# Side-chain substitutions in a minibinder against a hydrolase

The site on this hydrolase poses a problem of mixed chemistry. It is formed largely by loops, with aromatic and aliphatic groups lying among charges of both signs, so a binder must cover nonpolar surface without leaving polar groups unpaired. Nothing was measured experimentally; all structures and binding effects were computational predictions.

Target sequence: MAIRNALIAVDFDGTVVTHAYPEIGDDAGAVPVLKELTDNGCRLILFTMRHGKLLDDAIRWFRERGIPLYAVNENPSQQRWTSSPKVHADLYIDDSSLGCPIRFVDGVKRPVADWTRIREQLVKEGFLD

Starting binder sequence: QNLKGMTDEELFAYNKKRFLKYAKRNDIDLSIIDKVFKIAKEQGIEPDNDYKIAEIFLELLEQ

Predicted complex (target, then binder):
Amino acid sequence: MAIRNALIAVDFDGTVVTHAYPEIGDDAGAVPVLKELTDNGCRLILFTMRHGKLLDDAIRWFRERGIPLYAVNENPSQQRWTSSPKVHADLYIDDSSLGCPIRFVDGVKRPVADWTRIREQLVKEGFLD
Amino acid sequence: QNLKGMTDEELFAYNKKRFLKYAKRNDIDLSIIDKVFKIAKEQGIEPDNDYKIAEIFLELLEQ
Repeated sequence: MAIRNALIAVDFDGTVVTHAYPEIGDDAGAVPVLKELTDNGCRLILFTMRHGKLLDDAIRWFRERGIPLYAVNENPSQQRWTSSPKVHADLYIDDSSLGCPIRFVDGVKRPVADWTRIREQLVKEGFLD
Repeated sequence: QNLKGMTDEELFAYNKKRFLKYAKRNDIDLSIIDKVFKIAKEQGIEPDNDYKIAEIFLELLEQ
């Protein structure tokens, strides 16, 4: 049985999409996995260095693909129980995180998160069936 | 983008190309990108620091 109501913080550039900042790169294979997570009751925090107009672009990218975001660069409920400035989530997915699976894409100089391997890990951890 | 084999000039050109593409797609005056990279060089920003370059860009858009 999949874990429900988990808060999952996800980076954008290099994680959900290939590196092309300030442009938005290609989907790294994240869309179907993120949709599975939200369909199972997990909630997504977009956790990105993007701000201003560049952040608006990323938020629109998720909306156009039907991926709901719980919050952006914050957990709105956390100040009810902590003064910590860290954005609290149950899981953090970022291509810069130690241990995040990555892959190289032909013609792209920087690697991107490997969503095939990430999905396998999410199944092992009980987030997905 | 600190890949082995790129000079500072190549990294600036690579990053400028991406900002020009973004500006063109969003109907932003391309001369703004020239100003961004002029300011970045004057401030001594490393050519591969696209986040700091984007700070200048966003500031100029808000003016």

The 63-residue binder met the target through helix 1, helix 3 and loops, including its N-terminal segment. Each step applied substitutions to the current lead, initially the starting design.

1. F19L/D50S/Y51W altered binder F19 in helix 1, which lay against target P22, and D50 and Y51 in helix 3, which touched target Y21, with Y51 also reaching target M49. The variant's predicted grip was looser than before, and it was discarded. The tryptophan added contact with target R50, but the leucine only grazed P22, and binder Y22 lost that proline too. Poorer coverage of the proline may have outweighed the gain.

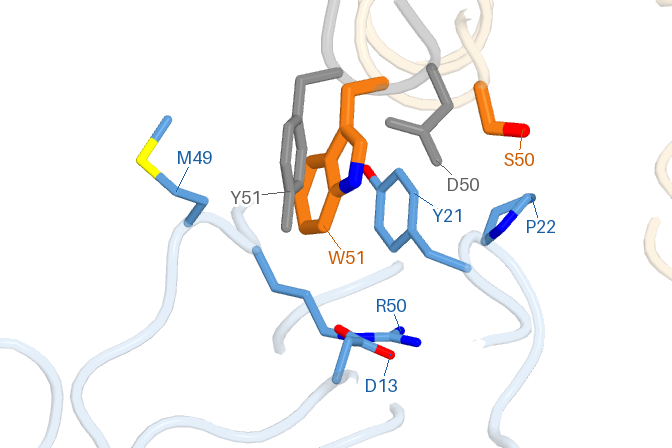
Y51W and D50S near target Y21, M49 and R50, with old side chains gray, new ones orange and target residues blue. Throughout, dashed lines are the polar contacts of just the one model drawn; some don't hold up in repeat predictions, and the text doesn't count them.

2. K21R/D50P/E55D replaced a helix 1 lysine beside target E23, the aspartate against target Y21, and a helix 3 glutamate hydrogen-bonded to target H51. The target was predicted to find this binder a tighter partner, and it became the current lead. Binder P50 kept the tyrosine contact and D55 the hydrogen bond, R21 merely brushed E23, and R18 gained a hydrogen bond to the target backbone at A20. Proline may have steadied the start of helix 3, although its effect was not isolated.

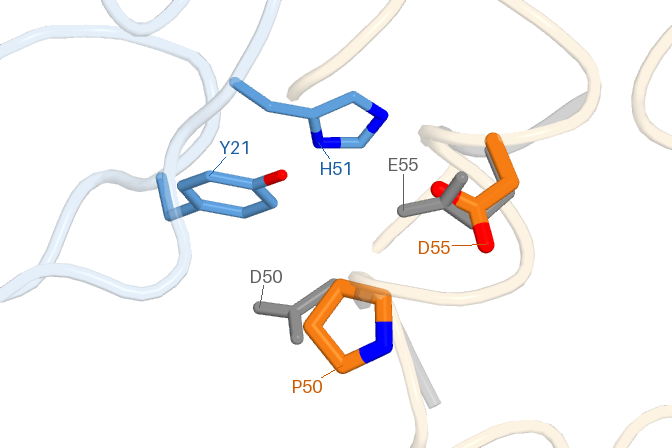
E55D and D50P beside target Y21 and H51.

3. R21Y/Y51F exchanged the arginine brushing target E23 and the tyrosine against target Y21 and M49. The model indicated a weaker interface, and the current lead stood. Both new rings made much the same contacts as their predecessors. Elsewhere, binder Y22 gained a backbone hydrogen bond to target E23, while binder R18 lost its bond to target A20 and binder Y14 parted from target K109. These losses, or the missing hydroxyl at binder position 51, may have been responsible.

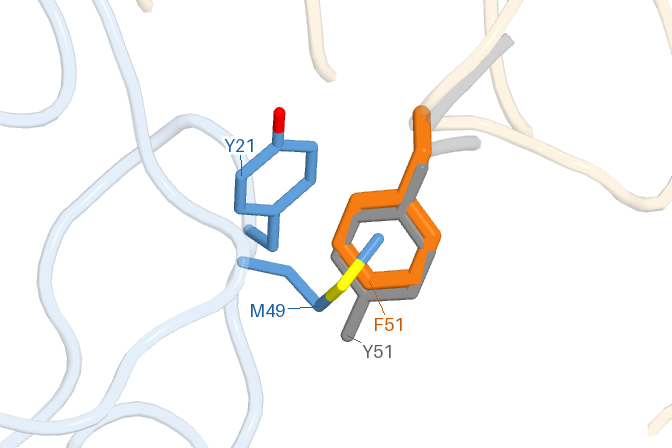
Y51F beside target Y21 and M49.

4. Y14R/R25E/Y51T changed helix 1 residues Y14, against target K109, and R25, salt-bridged to target E23, along with the tyrosine on target Y21 and M49. Introducing them brought a large decline in predicted binding, and none was kept. The variant could not be placed reliably on the target, so its contacts were unknown. Removing two aromatic rings while reversing a charge plausibly disturbed too much of the interface at once.

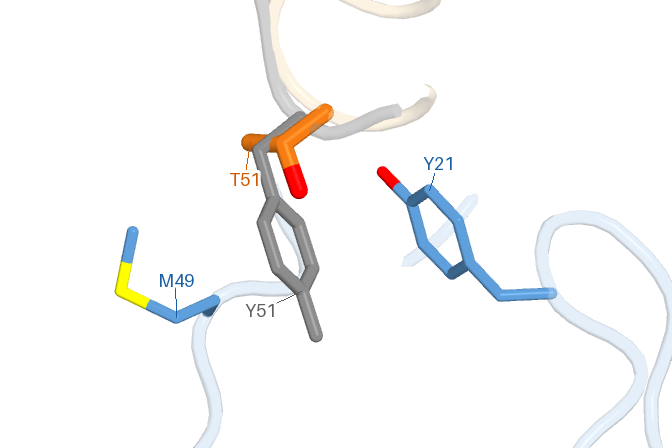
Y51T with target Y21 and M49.

5. N2P/A54G replaced an N-terminal loop asparagine that had no persistent target contact and a helix 3 alanine resting on target Y21. The variant's modelled grip was tighter than before, making it the current lead. The proline also lacked a regular partner, and the glycine scarcely reached Y21, so these contacts did not explain the gain.

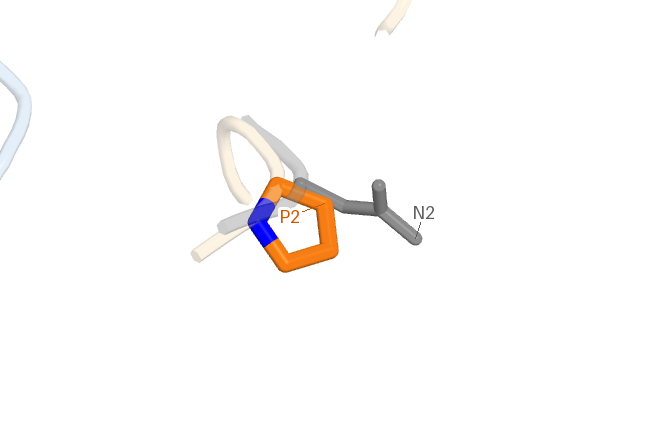
N2P, with no target residue near enough to be drawn.

6. R18I/D55L replaced the helix 1 arginine, which now touched target A20 and hydrogen-bonded to the backbone of target H19, and the aspartate bonded to target H51. The target was expected to find this a far looser partner, and the variant was dropped. The isoleucine lay against target P22 and E23, while the leucine hardly met H51. Neither side chain can form hydrogen bonds, which probably made them poor matches for these polar groups.

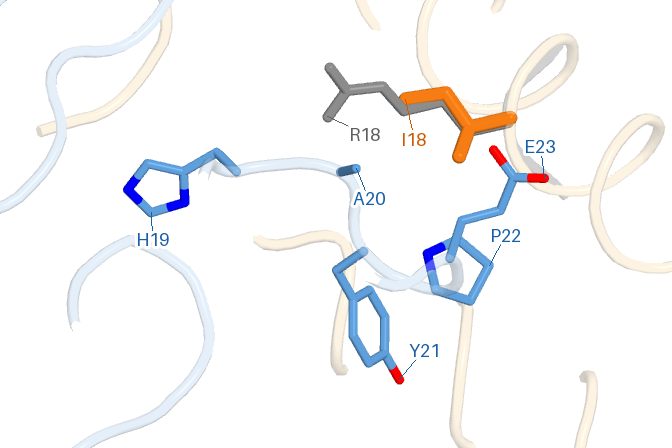
R18I along target H19, A20, Y21, P22 and E23.

7. L3M/N26R/Y51F altered a loop leucine against target K109 and R110, a helix 1 asparagine against target K53, and the tyrosine on target Y21 and M49. According to the model, the interface weakened, so the current lead was retained. The phenylalanine preserved its predecessor's contacts, but the methionine kept only R110. Binder R26 formed a salt bridge with target E23 as binder R21 lost its own, and binder Y22 left target K53. The new ion pair may simply have displaced an existing one at the cost of packing.

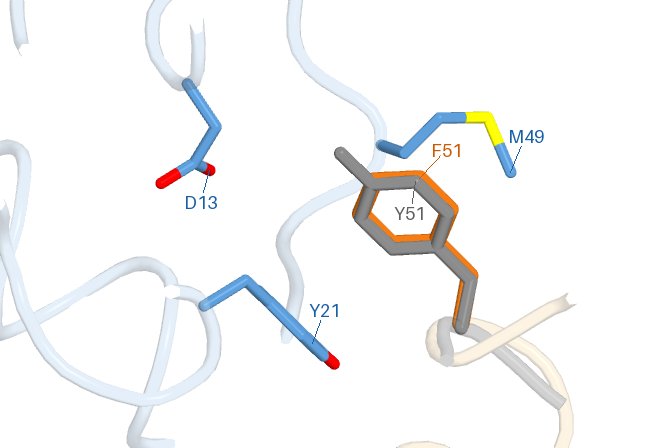
Y51F near target D13, Y21 and M49.

8. Y22W/N26P replaced the asparagine against target K53 and the helix 1 tyrosine that touched target P22, E23, K53, L54 and D57, hydrogen-bonding to the last. The result was a steep decline in computed binding, and the pair was rejected. No dependable bound arrangement emerged. Tryptophan is bulkier than tyrosine and lacks its hydroxyl, and proline can distort a helix, so either could have been responsible.

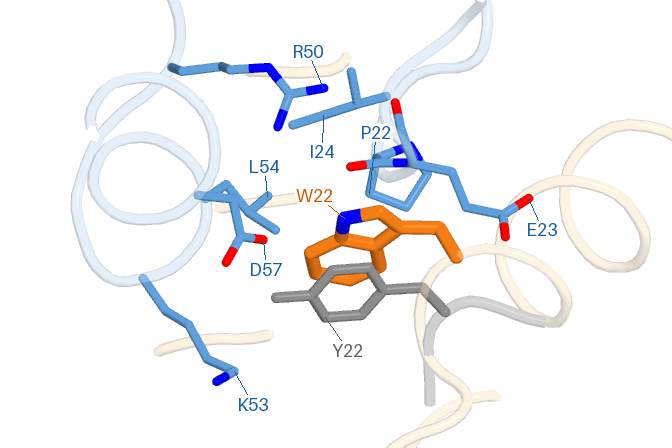
Y22W laid onto the earlier design's pose, among target P22, E23, K53, L54 and D57.

9. L3I/R21E/R25E changed the leucine against target K109 and R110 and reversed the charges of two arginines, both then salt-bridged to target E23. The variant's predicted grip was about as tight as before, and the current lead stayed. The isoleucine kept only R110, binder E21 still touched E23, and binder E25 put a like charge near it. However, binder R18 took up a salt bridge with E23, and binder Q1 touched target P111 and hydrogen-bonded to the backbone of target D95. These gains may have offset the losses.

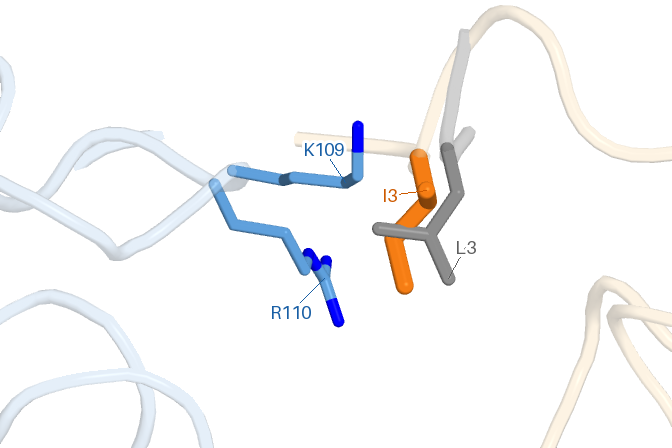
L3I beside target K109 and R110.

10. L3I/F19M/R25P replaced the leucine on target K109 and R110, the phenylalanine on target P22 and an arginine paired with target E23. The target was predicted to find this binder a much looser partner, and it was set aside. The isoleucine and methionine retained those neighbours, whereas the new proline made no lasting contact. Since glutamate had been tolerated at binder position 25 in step 9, distortion of helix 1 by proline seemed a likelier cause than the lost salt bridge alone.

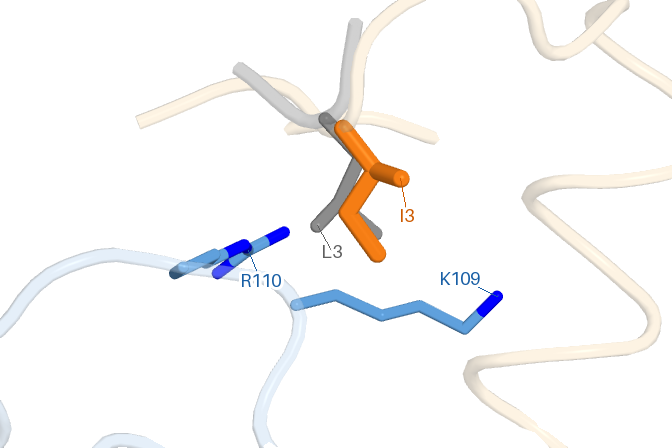
L3I with target K109 and R110.

11. R21F/R25F/P50W put aromatic rings in place of the arginines paired with target E23 and the proline against target Y21. The model indicated a greatly weakened interface, and nothing was carried forward. The binder's position was too uncertain to assign contacts. Nonpolar rings may have suited the acidic E23 poorly, or tryptophan may have crowded Y21.

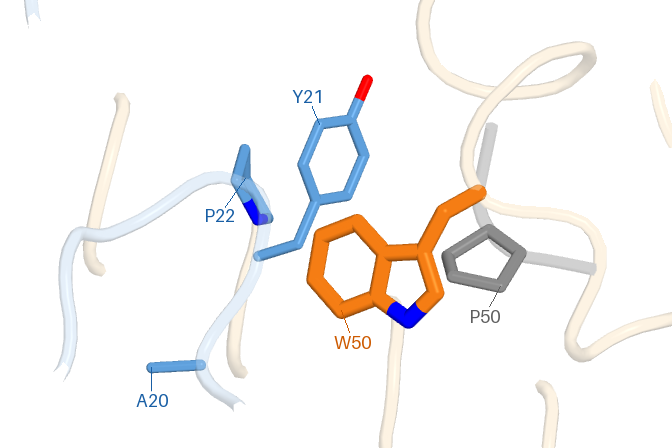
P50W laid onto the earlier design's pose, near target A20, Y21 and P22.

12. L3F/R25K exchanged the leucine against target K109 and R110 and an arginine salt-bridged to target E23. Introducing the pair improved predicted binding, and the variant became the current lead. The phenylalanine touched both basic residues, and the lysine maintained the salt bridge. With the partners unchanged, the cause was uncertain, although a broad ring may cover the long side chains of lysine and arginine better than leucine does.

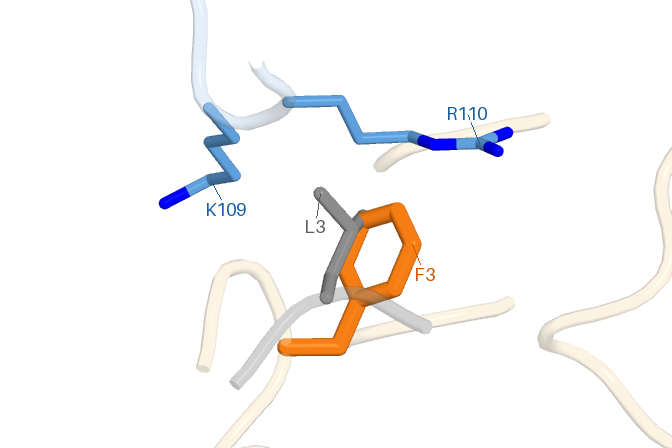
L3F beside target K109 and R110.

13. R18N/N49D replaced the arginine that touched target A20 and bonded to the target backbone at H19, and a loop asparagine without a regular partner. The variant's computed grip was looser than before, and it was not kept. Binder N18 touched A20 without the hydrogen bond, perhaps being too short, and D49 remained unengaged. Binder F3, Y22 and N26 also lost packing against target K109, D57 and K53, respectively.

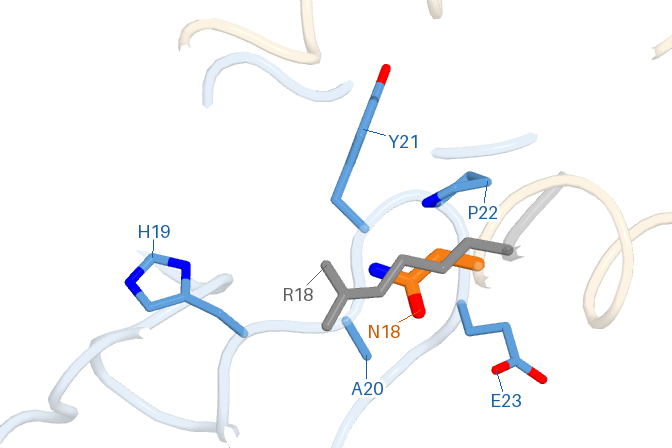
R18N along target H19, A20, Y21, P22 and E23.

14. P2R/R18Q/N26H altered the loop proline, which by now rested on target K109 and R110, the arginine at target H19 and A20, and the asparagine on target K53. The target was expected to find this a looser partner, leaving the current lead in place. The histidine hydrogen-bonded to target E23, but binder R2 and Q18 made only glancing contacts. Binder R21 also lost E23, and F3 lost K109. As in step 7, binder position 26 may have competed for the glutamate.

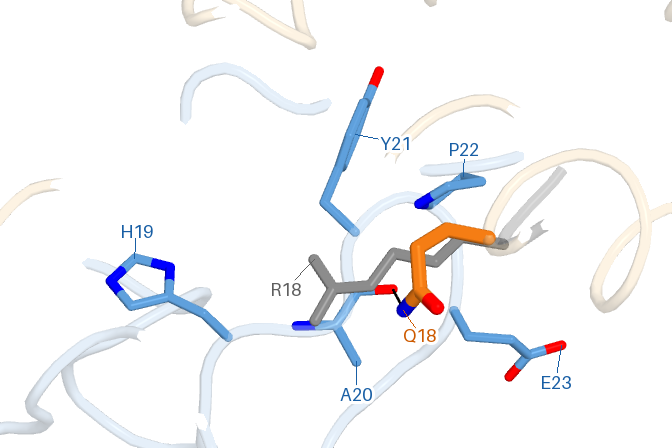
R18Q near target H19, A20, Y21, P22 and E23.

15. K4P/N49D changed two binder loop residues, neither of which consistently touched the target. In the model the interface weakened, and both substitutions were discarded. The new residues were likewise unengaged, yet binder Y14 and Y22 lost packing against target K109 and E23, respectively. An indirect effect of loop shape or charge was possible, though the contacts did not establish one.

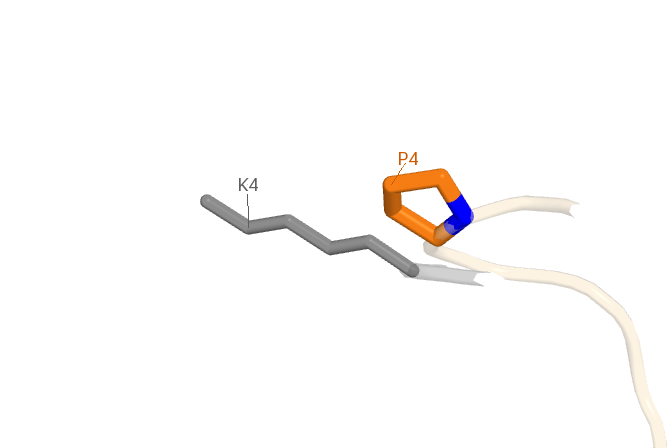
K4P, with no target residue close enough to be shown.

16. Y14W/R18E/I28L replaced the tyrosine on target K109, the arginine at target H19 and A20, and a loop isoleucine grazing target K53. Introducing them produced a large decline in predicted binding, and the current lead remained. The tryptophan kept K109 and the glutamate kept A20, but the backbone hydrogen bond vanished and the leucine found no stable partner. Binder F3 and N26 parted from target K109 and K53, and binder R21 lost its salt bridge. A carboxylate cannot donate a hydrogen bond as arginine does, which probably contributed.

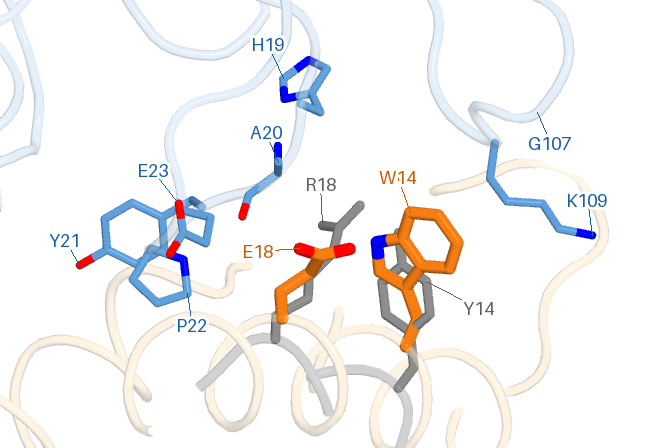
R18E and Y14W near target H19, A20, E23 and K109.

The best design overall arose in step 12. It carried N2P/L3F/K21R/R25K/D50P/A54G/E55D and had a confidently modelled interface, with predicted binding far better than that of the starting design.

Final binder sequence: QPFKGMTDEELFAYNKKRFLRYAKKNDIDLSIIDKVFKIAKEQGIEPDNPYKIGDIFLELLEQ

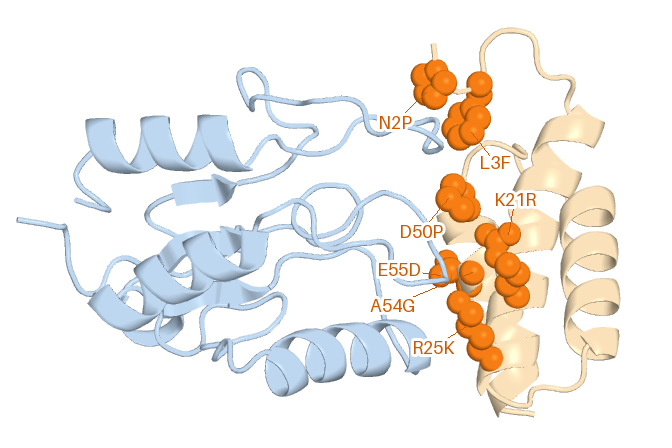
The whole final complex, with the target pale blue, the binder pale orange and side chains differing from the start as orange spheres.

Because substitutions always came in groups, preferences at single positions remained inferences. In helix 1, the predictions favored Y22, spanning target P22, E23, K53 and L54 and hydrogen-bonding to D57, together with aromatic F19 on target P22 and Y14 on target K109. They also favored a long hydrogen-bond donor, binder R18, directed at the target backbone around H19; every variant lacking it fared worse. Basic binder residues at 21 and 25 suited target E23, although their salt bridges appeared replaceable, and the compact binder N26 suited target K53.

In helix 3, the predictions favored P50 and Y51 against target Y21, with Y51 extending to target M49, and D55 as a polar partner for target H51. Binder L58, never varied, supplied nonpolar contact nearby. At the binder's N-terminus, the rings of P2 and F3 covered target K109 and R110. The predictions disfavored combinations that put proline late in helix 1, replaced binder Y22 or Y51, or set nonpolar side chains in place of the polar partners of target H19, E23 and H51.